# Side-chain preferences of a minibinder against ribosomal protein eL22

The binder covers a surface of eL22 formed largely by loops, where exposed hydrophobic side chains lie among polar groups. The target, possibly a single domain of the full protein, is large ribosomal subunit protein eL22 from Cyanidiaceae, and its partner is a 94-residue minibinder.

Target sequence: MLAKTKKGSGTKKASNRRFVLDCSAPVGDAILDTASLEKFLQDRIKVNGKVGQLGDVVAVTRDGRTRITVLTRVPFSKRYLKYLAKKYLKKQQLRDFLRVVATGPDTYELRYFSIHDEDVEKDQEDMEDEE

Starting binder sequence: MIEEAKRKARELERIVRDERGSLEEFERVAREAVEIMRREAIAPTYRRLFELMEEVLEAIREMEGKRGYRRFFRRAGRHFIKFLELIIRLAEER

This is the structural model for those sequences.
């Protein structure tokens, strides 16, 4: 007999989170520089509605040449990181070539678009721009 | 030279939009453009991009003669052209 043991304790939103953005593929081809992406994220992440005010509640760091880690002590969603990554790719005119793919609960990876893959349909569902 | 590659990119767009555009003509112009850009780009730096462009051409060839070929040709051909334009842009920024 299957009993659903869903963990629905209703715990309040956790503020301390760690996110990873893996940029190995485009960095290896020298079309993306994680230092540039790091700076973009540092400049664009909003805290209390204001950009550039990370203080000690959000840290954006590089792990080697290919990964960016975002540590937060404030409400910060995984989708918000995806949104910012997509904005960066659009500004660099790389959005047609790179997709932001979830590869774990708090991890994204930048992958090249492939004409054979179904990922295009899923990414388009997630690609609506804010106006 | 890079200006010739740009002309070939525009020619590729015309071939893709033409209802009678042929894969043979597209491939010929595409390979000429790739050859120019291999000379202008540092190959190890853009290796994956060139590989992706070849994958697109192969995908179009595999689809030839099958249902939906013309629609696939337009979509895939435009994607090839976008890769070509990316490499051209990167080469100009050097």
């Amino acid at each position: 007999m299957l009993a659903k043991t869903k963990k629905g304790s209703g715990t309040k939103k956790a503020s301390n989170r760690r996110f990873v953005l893996d940029c190995s593929a485009p960095v290896g081809d020298a079309i993306l520089d994680t230092a540039s992406l790091e700076k973009f994220l540092q400049d664009r992440i909003k805290v209390n509605g204001k950009v550039g005010q990370l203080g000690d509640v959000v840290a954006v760091t590089r792990d080697g040449r290919t990964r960016i880690t975002v540590l937060t002590r404030v409400p910060f969603s995984k989708r918000y990181l995806k949104y910012l990554a997509k904005k960066y790719l659009k500004k660099q005119q790389l959005r047609d070539f790179l997709r932001v793919v979830a590869t774990g609960p708090d991890t994204y990876e930048l992958r090249y678009f492939s004409i054979h893959d179904e990922d295009v349909e899923k990414d388009q569902e997630d690609m609506e721009d804010e106006e | 030279m890079i200006e010739e590659a740009k002309r070939k990119a525009r020619e590729l767009e015309r071939i893709v939009r033409d209802e009678r555009g042929s894969l043979e003509e597209f491939e010929r112009v595409a390979r000429e453009a790739v050859e120019i850009m291999r000379r202008e780009a540092i190959a190890p730096t853009y290796r994956r991009l060139f590989e992706l462009m070849e994958e697109v051409l192969e995908a179009i060839r595999e689809m030839e003669g099958k249902r939906g070929y013309r629609r696939f040709f337009r979509r895939a051909g435009r994607h090839f052209i976008k890769f070509l334009e990316l490499i051209i842009r990167l080469a100009e920024e050097r």

At the outset, binder helix 3 rests on target Tyr112, and the preceding loop touches target Ile31. Helix 4 runs past target Ile115, Phe113, Phe97 and Gln93 to reach Ile31. Each candidate is made from, and compared with, the best design so far, called the reference. All structures and binding effects here are computed, and only experiments could confirm them.

## 1. Candidate L86E

L86E is predicted to impair binding severely. In the reference, Leu86 of binder helix 4 lies against target Phe97, whereas the glutamate version has no reliably modelled placement. Burying a carboxylate beside an aromatic ring probably costs hydration with little in return. The starting design remains the reference.

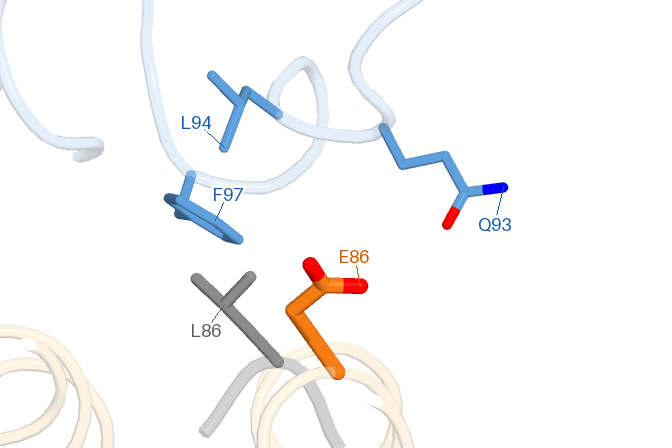
L86E near target Gln93, Leu94 and Phe97, with the old side chain gray, the new one orange and target residues blue. Here and below, any dashes link polar atoms that lie close in one sampled model; only those that persist from model to model count as bonds in the text.

## 2. Candidate A59S, L90F

A59S with L90F comes out far ahead in the prediction and becomes the reference. In helix 3, Ser59 only grazes target Ile115, as alanine did. In helix 4, Phe90 keeps the leucine's contact with target Ile31 and also reaches Leu94. Among other adjustments, binder Lys82 gains a hydrogen bond to the target's Asp96 backbone. The ring plausibly fills a hydrophobic gap, although this pair alone cannot apportion credit.

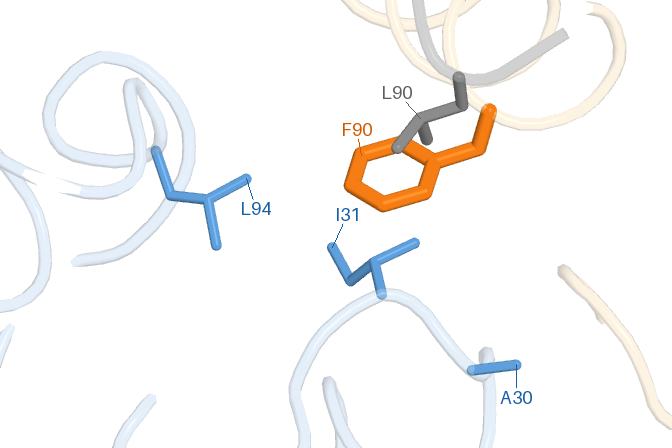
L90F beside target Ala30, Ile31 and Leu94.

## 3. Candidate T45A

The mutation T45A is predicted to destabilize the complex and is set aside. Thr45, in the binder loop, brushes target Asp29 and Ala30, while alanine brushes only Asp29. The new Lys82 hydrogen bond also disappears. Such marginal local contacts offer little explanation for the decline.

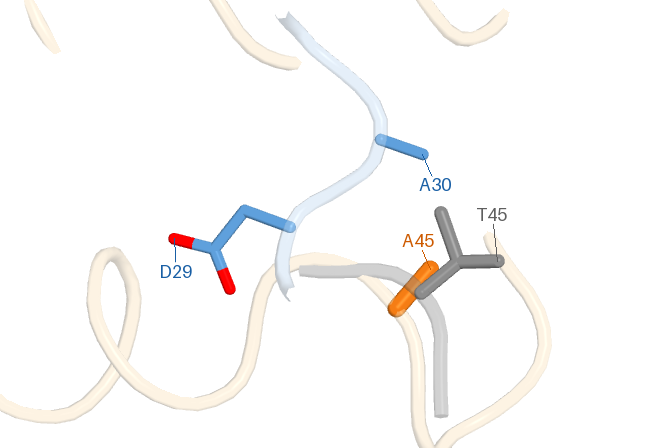
T45A beside target Asp29 and Ala30.

## 4. Candidate F90L

Restoring leucine through F90L leaves the candidate far behind in the prediction. Leu90 still meets target Ile31 but misses Leu94, and the backbone of binder residues 47 to 49 loses its hydrogen bonds to target Asp29. A salt bridge from binder Lys82 to target Asp96 does not compensate. Because Ser59 is still present, this comparison isolates the value of Phe90, which is retained.

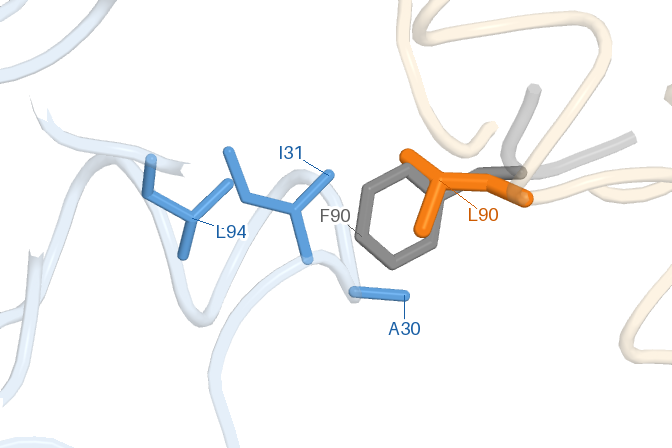
F90L with target Ala30, Ile31 and Leu94.

## 5. Candidate Y46W, R89L

Together, Y46W and R89L are predicted to weaken binding greatly, and neither is kept. The loop's Tyr46 leans on target Ile31, but the bulkier tryptophan merely skims Asp29. Arg89 in helix 4 donates hydrogen bonds to the backbone of target Gln92 and Gln93, which a leucine side chain cannot do. Binder Phe90 also loses target Leu94. Either mutation could be responsible.

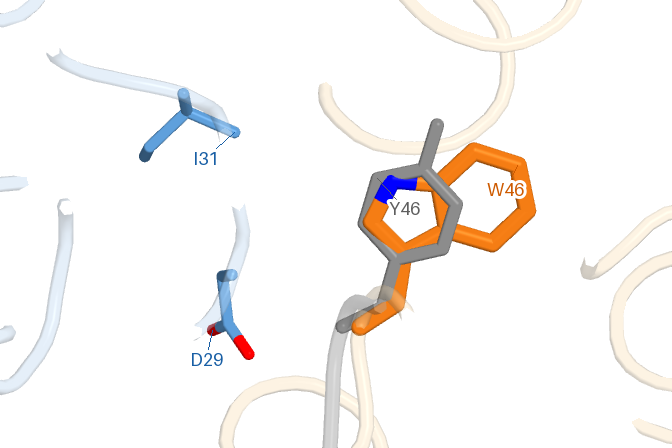
Y46W near target Asp29 and Ile31.

## 6. Candidate R89E

R89E alone is predicted to destabilize the complex substantially, so arginine stays. Like leucine, glutamate makes no lasting contact with the target. Both lack a side-chain donor for the backbone carbonyls of target Gln92 and Gln93, which suggests that this position needs the reach and hydrogen bonding of arginine.

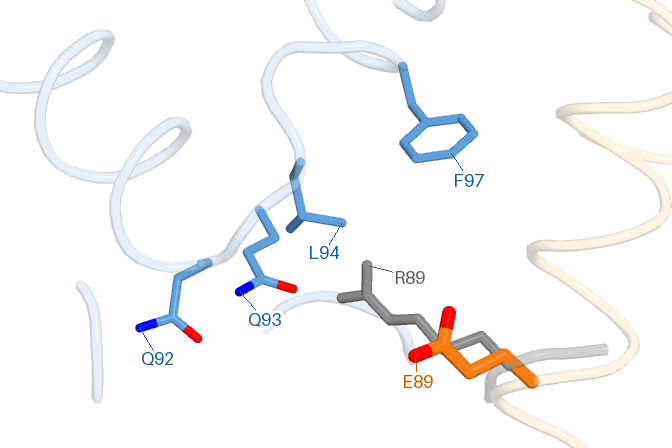
R89E with target Gln92, Gln93, Leu94 and Phe97.

## 7. Candidate P44A, R75E

The prediction puts P44A with R75E far behind, and the reference stands. Pro44 in the loop has only a glancing contact with target Gly28, which alanine loses. Arg75 in helix 4 hydrogen-bonds to the backbone of target Ile115, while glutamate finds no steady partner. Binder His79 also stops packing against target Phe113 and Ser114. The charge reversal is the likelier cause, but it is not tested separately.

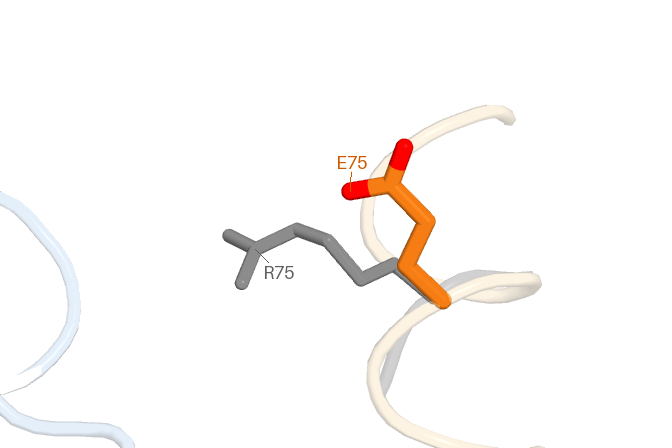
R75E, with the old binder laid onto the new pose and no target residue near enough to draw.

## 8. Candidate H79F

H79F is predicted to improve binding and is adopted into the reference. His79 in helix 4 lies along target Phe113, Ser114 and Ile115 and hydrogen-bonds to the Phe113 backbone. Phenylalanine gives up that bond but covers the same residues. A nonpolar ring, being cheaper to bury, apparently suits this patch better.

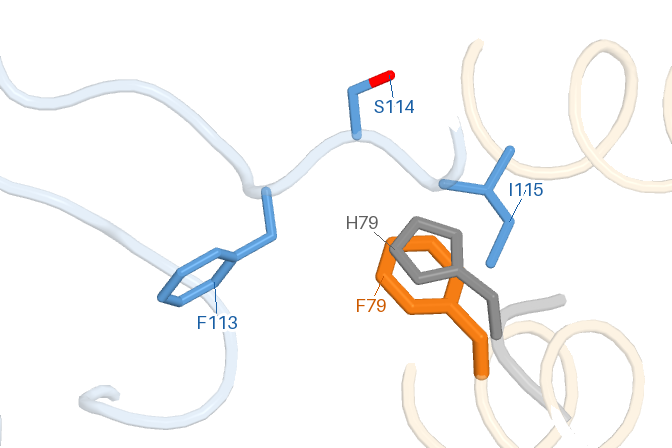
H79F against target Phe113, Ser114 and Ile115.

## 9. Candidate L86V, F90I

Combining L86V and F90I is predicted to impair binding sharply, and both are discarded. The original side chains cover target Phe97, Ile31 and Leu94, but the candidate cannot be positioned with confidence. Its replacements are hydrophobic yet smaller and beta-branched, so they may fill the site poorly and be less comfortable in a helix.

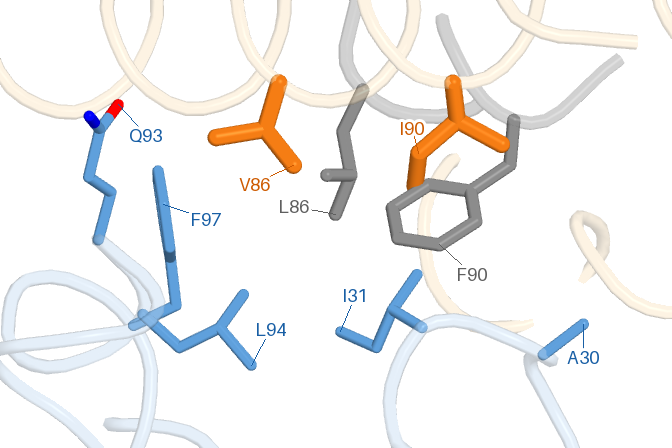
L86V and F90I with target Ala30, Ile31, Gln93, Leu94 and Phe97.

## 10. Candidate F72Q, L86F

With F72Q and L86F, the design comes out far behind in the prediction and is not retained. Gln72 in helix 4 scarcely reaches target Ile115, against which phenylalanine packed. Phe86 adds target Ile31 and Leu94 to its Phe97 contact, but the binder shifts. Binder Tyr46 leaves Ile31, and residues 47 and 48 lose their backbone bonds to target Asp29. Crowding at 86, lost packing at 72, or both could explain this.

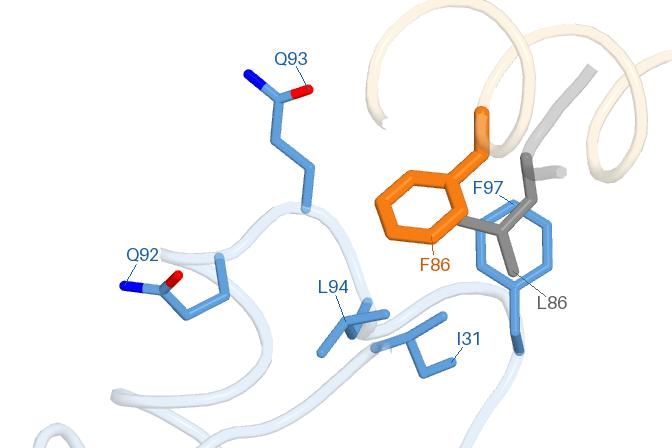
L86F among target Ile31, Gln92, Gln93, Leu94 and Phe97.

## 11. Candidate T45A

On the reference that now carries Phe79, T45A leaves predicted binding essentially unchanged and is not adopted. Alanine lightly touches target Gly28 as well as Asp29 and Ala30, and binder Tyr46 gains a backbone hydrogen bond to Asp29. The earlier penalty may therefore depend on context.

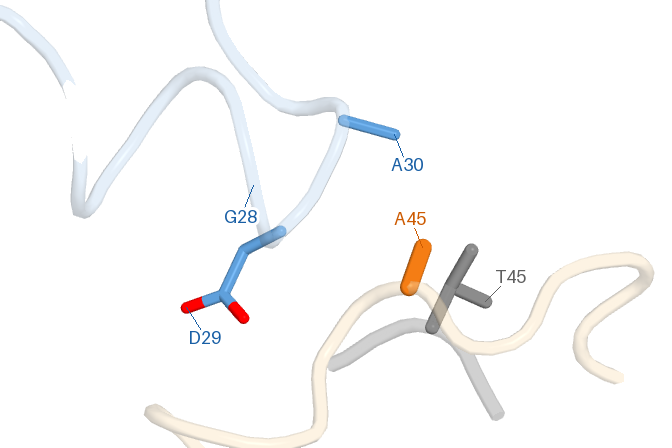
T45A near target Gly28, Asp29 and Ala30.

## 12. Candidate P44D, L52V

P44D and L52V together are predicted to stabilize the complex, giving a new reference. Neither proline nor aspartate at loop position 44 engages the target steadily. In helix 3, Val52 preserves the leucine's contact with target Tyr112, and binder Glu55 gains a hydrogen bond to target Ser114. The shorter side chain might let the helix settle differently, but the contacts do not identify which mutation helps.

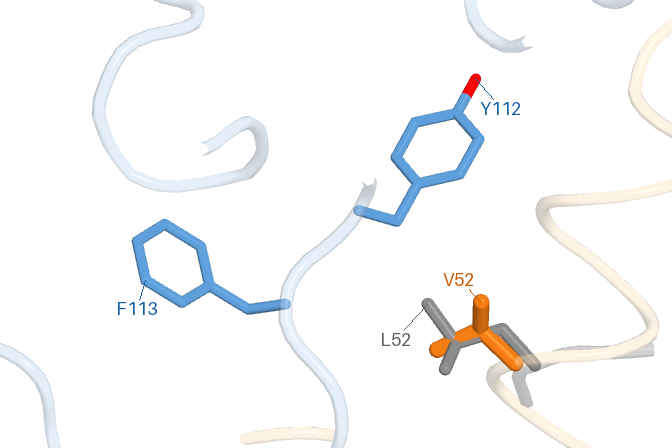
L52V beside target Tyr112 and Phe113.

## 13. Candidate Y46F, F90L

A large loss of binding is predicted for Y46F with F90L, so the reference is unchanged. Phe46 maintains the tyrosine's packing on target Ile31. Leu90 again falls short of target Leu94, and binder Glu55 loses its bond to Ser114. F90L was very costly by itself, so the importance of the tyrosine hydroxyl remains unresolved.

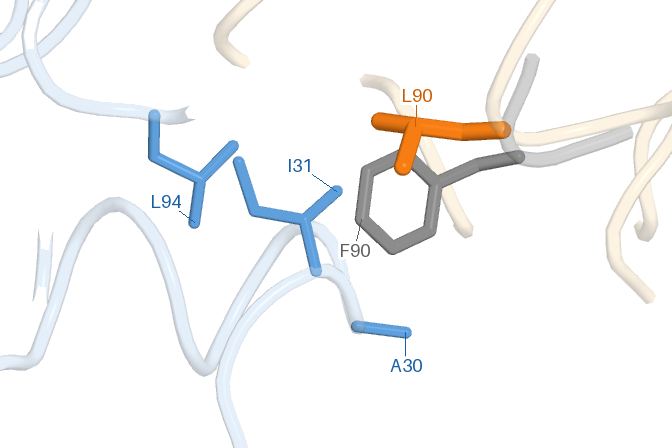
F90L next to target Ala30, Ile31 and Leu94.

## 14. Candidate Y46L, R75M

The pair Y46L and R75M is predicted to destabilize the complex considerably and is dropped. Leu46 makes a backbone hydrogen bond to target Asp29 but abandons Ile31. Met75 packs against target Ile115 in place of the arginine's hydrogen bond. Like glutamate, it also removes a positive charge from the vicinity of the target's acidic tail. The two effects cannot be separated.

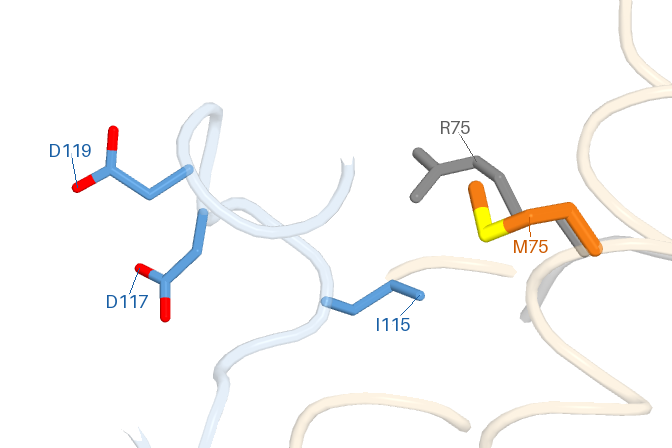
R75M near target Ile115, Asp117 and Asp119.

## 15. Candidate L86K, F90L

L86K combined with F90L falls far behind in the prediction and is not carried forward. No dependable binding arrangement emerges to replace the packing on target Phe97, Ile31 and Leu94. Since F90L alone still allows the binder to be placed, a charge at 86 probably adds to the damage, as glutamate suggests.

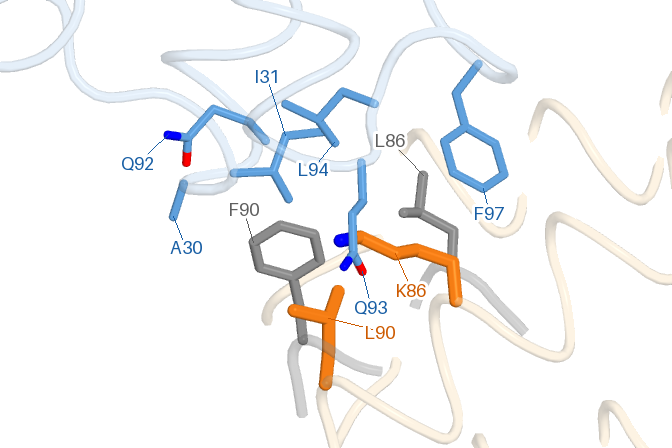
L86K and F90L with target Ala30, Ile31, Gln92, Gln93, Leu94 and Phe97.

## 16. Candidate F79M

F79M is predicted to impair binding, and phenylalanine is kept. Methionine touches the same target residues, Phe113, Ser114 and Ile115, yet binder Glu55 and Arg75 lose their hydrogen bonds and Phe90 loses target Leu94. Taken with histidine, this suggests that the site prefers a side chain that is both nonpolar and rigid.

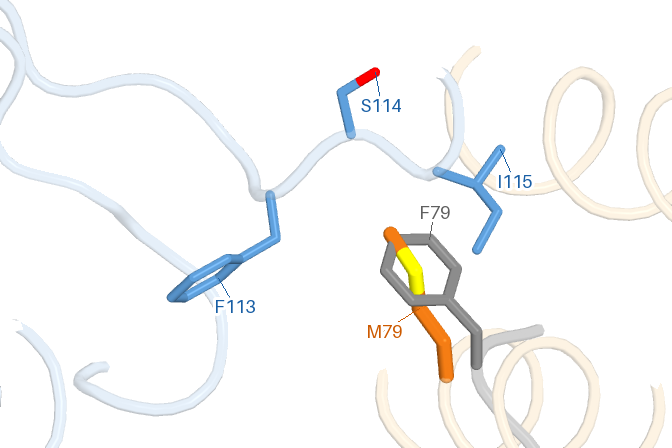
F79M against target Phe113, Ser114 and Ile115.

## The resulting design and what eL22 asks of a binder

The best design is candidate 12, which carries P44D, L52V, A59S, H79F and L90F. It has a confidently modelled interface and comes out far ahead of the start in the prediction.

Final binder sequence: MIEEAKRKARELERIVRDERGSLEEFERVAREAVEIMRREAIADTYRRLFEVMEEVLESIREMEGKRGYRRFFRRAGRFFIKFLELIIRFAEER

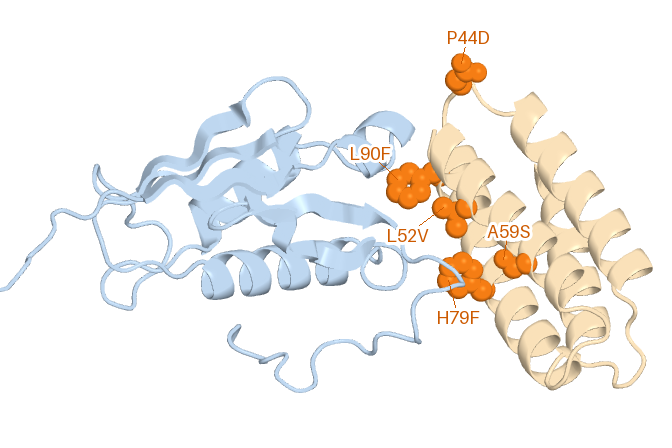
The whole final complex, with the target pale blue, the binder pale orange and side chains that differ from the start as orange spheres.

The predictions favor a hydrophobic face on binder helix 4 with closely matched shapes: phenylalanine at 90 spanning target Ile31 and Leu94, leucine at 86 on Phe97, and phenylalanine at 79 along Phe113 to Ile115. Around these, they favor arginine at 89 to bond with the target's Gln92 and Gln93 backbone. Binder Arg75, Phe72 and Tyr46 also appear worth keeping, although each is changed only alongside another mutation. On helix 3, the favored design has valine at 52 against target Tyr112 and preserves the backbone bonds from residues 47 to 49 to target Asp29.

The predictions disfavor charge at 86, smaller aliphatic residues at 90, a polar or flexible side chain at 79, and the loss of hydrogen-bond donors at 89 and probably 75. They also caution against extra bulk or new contacts that come at the expense of the existing fit.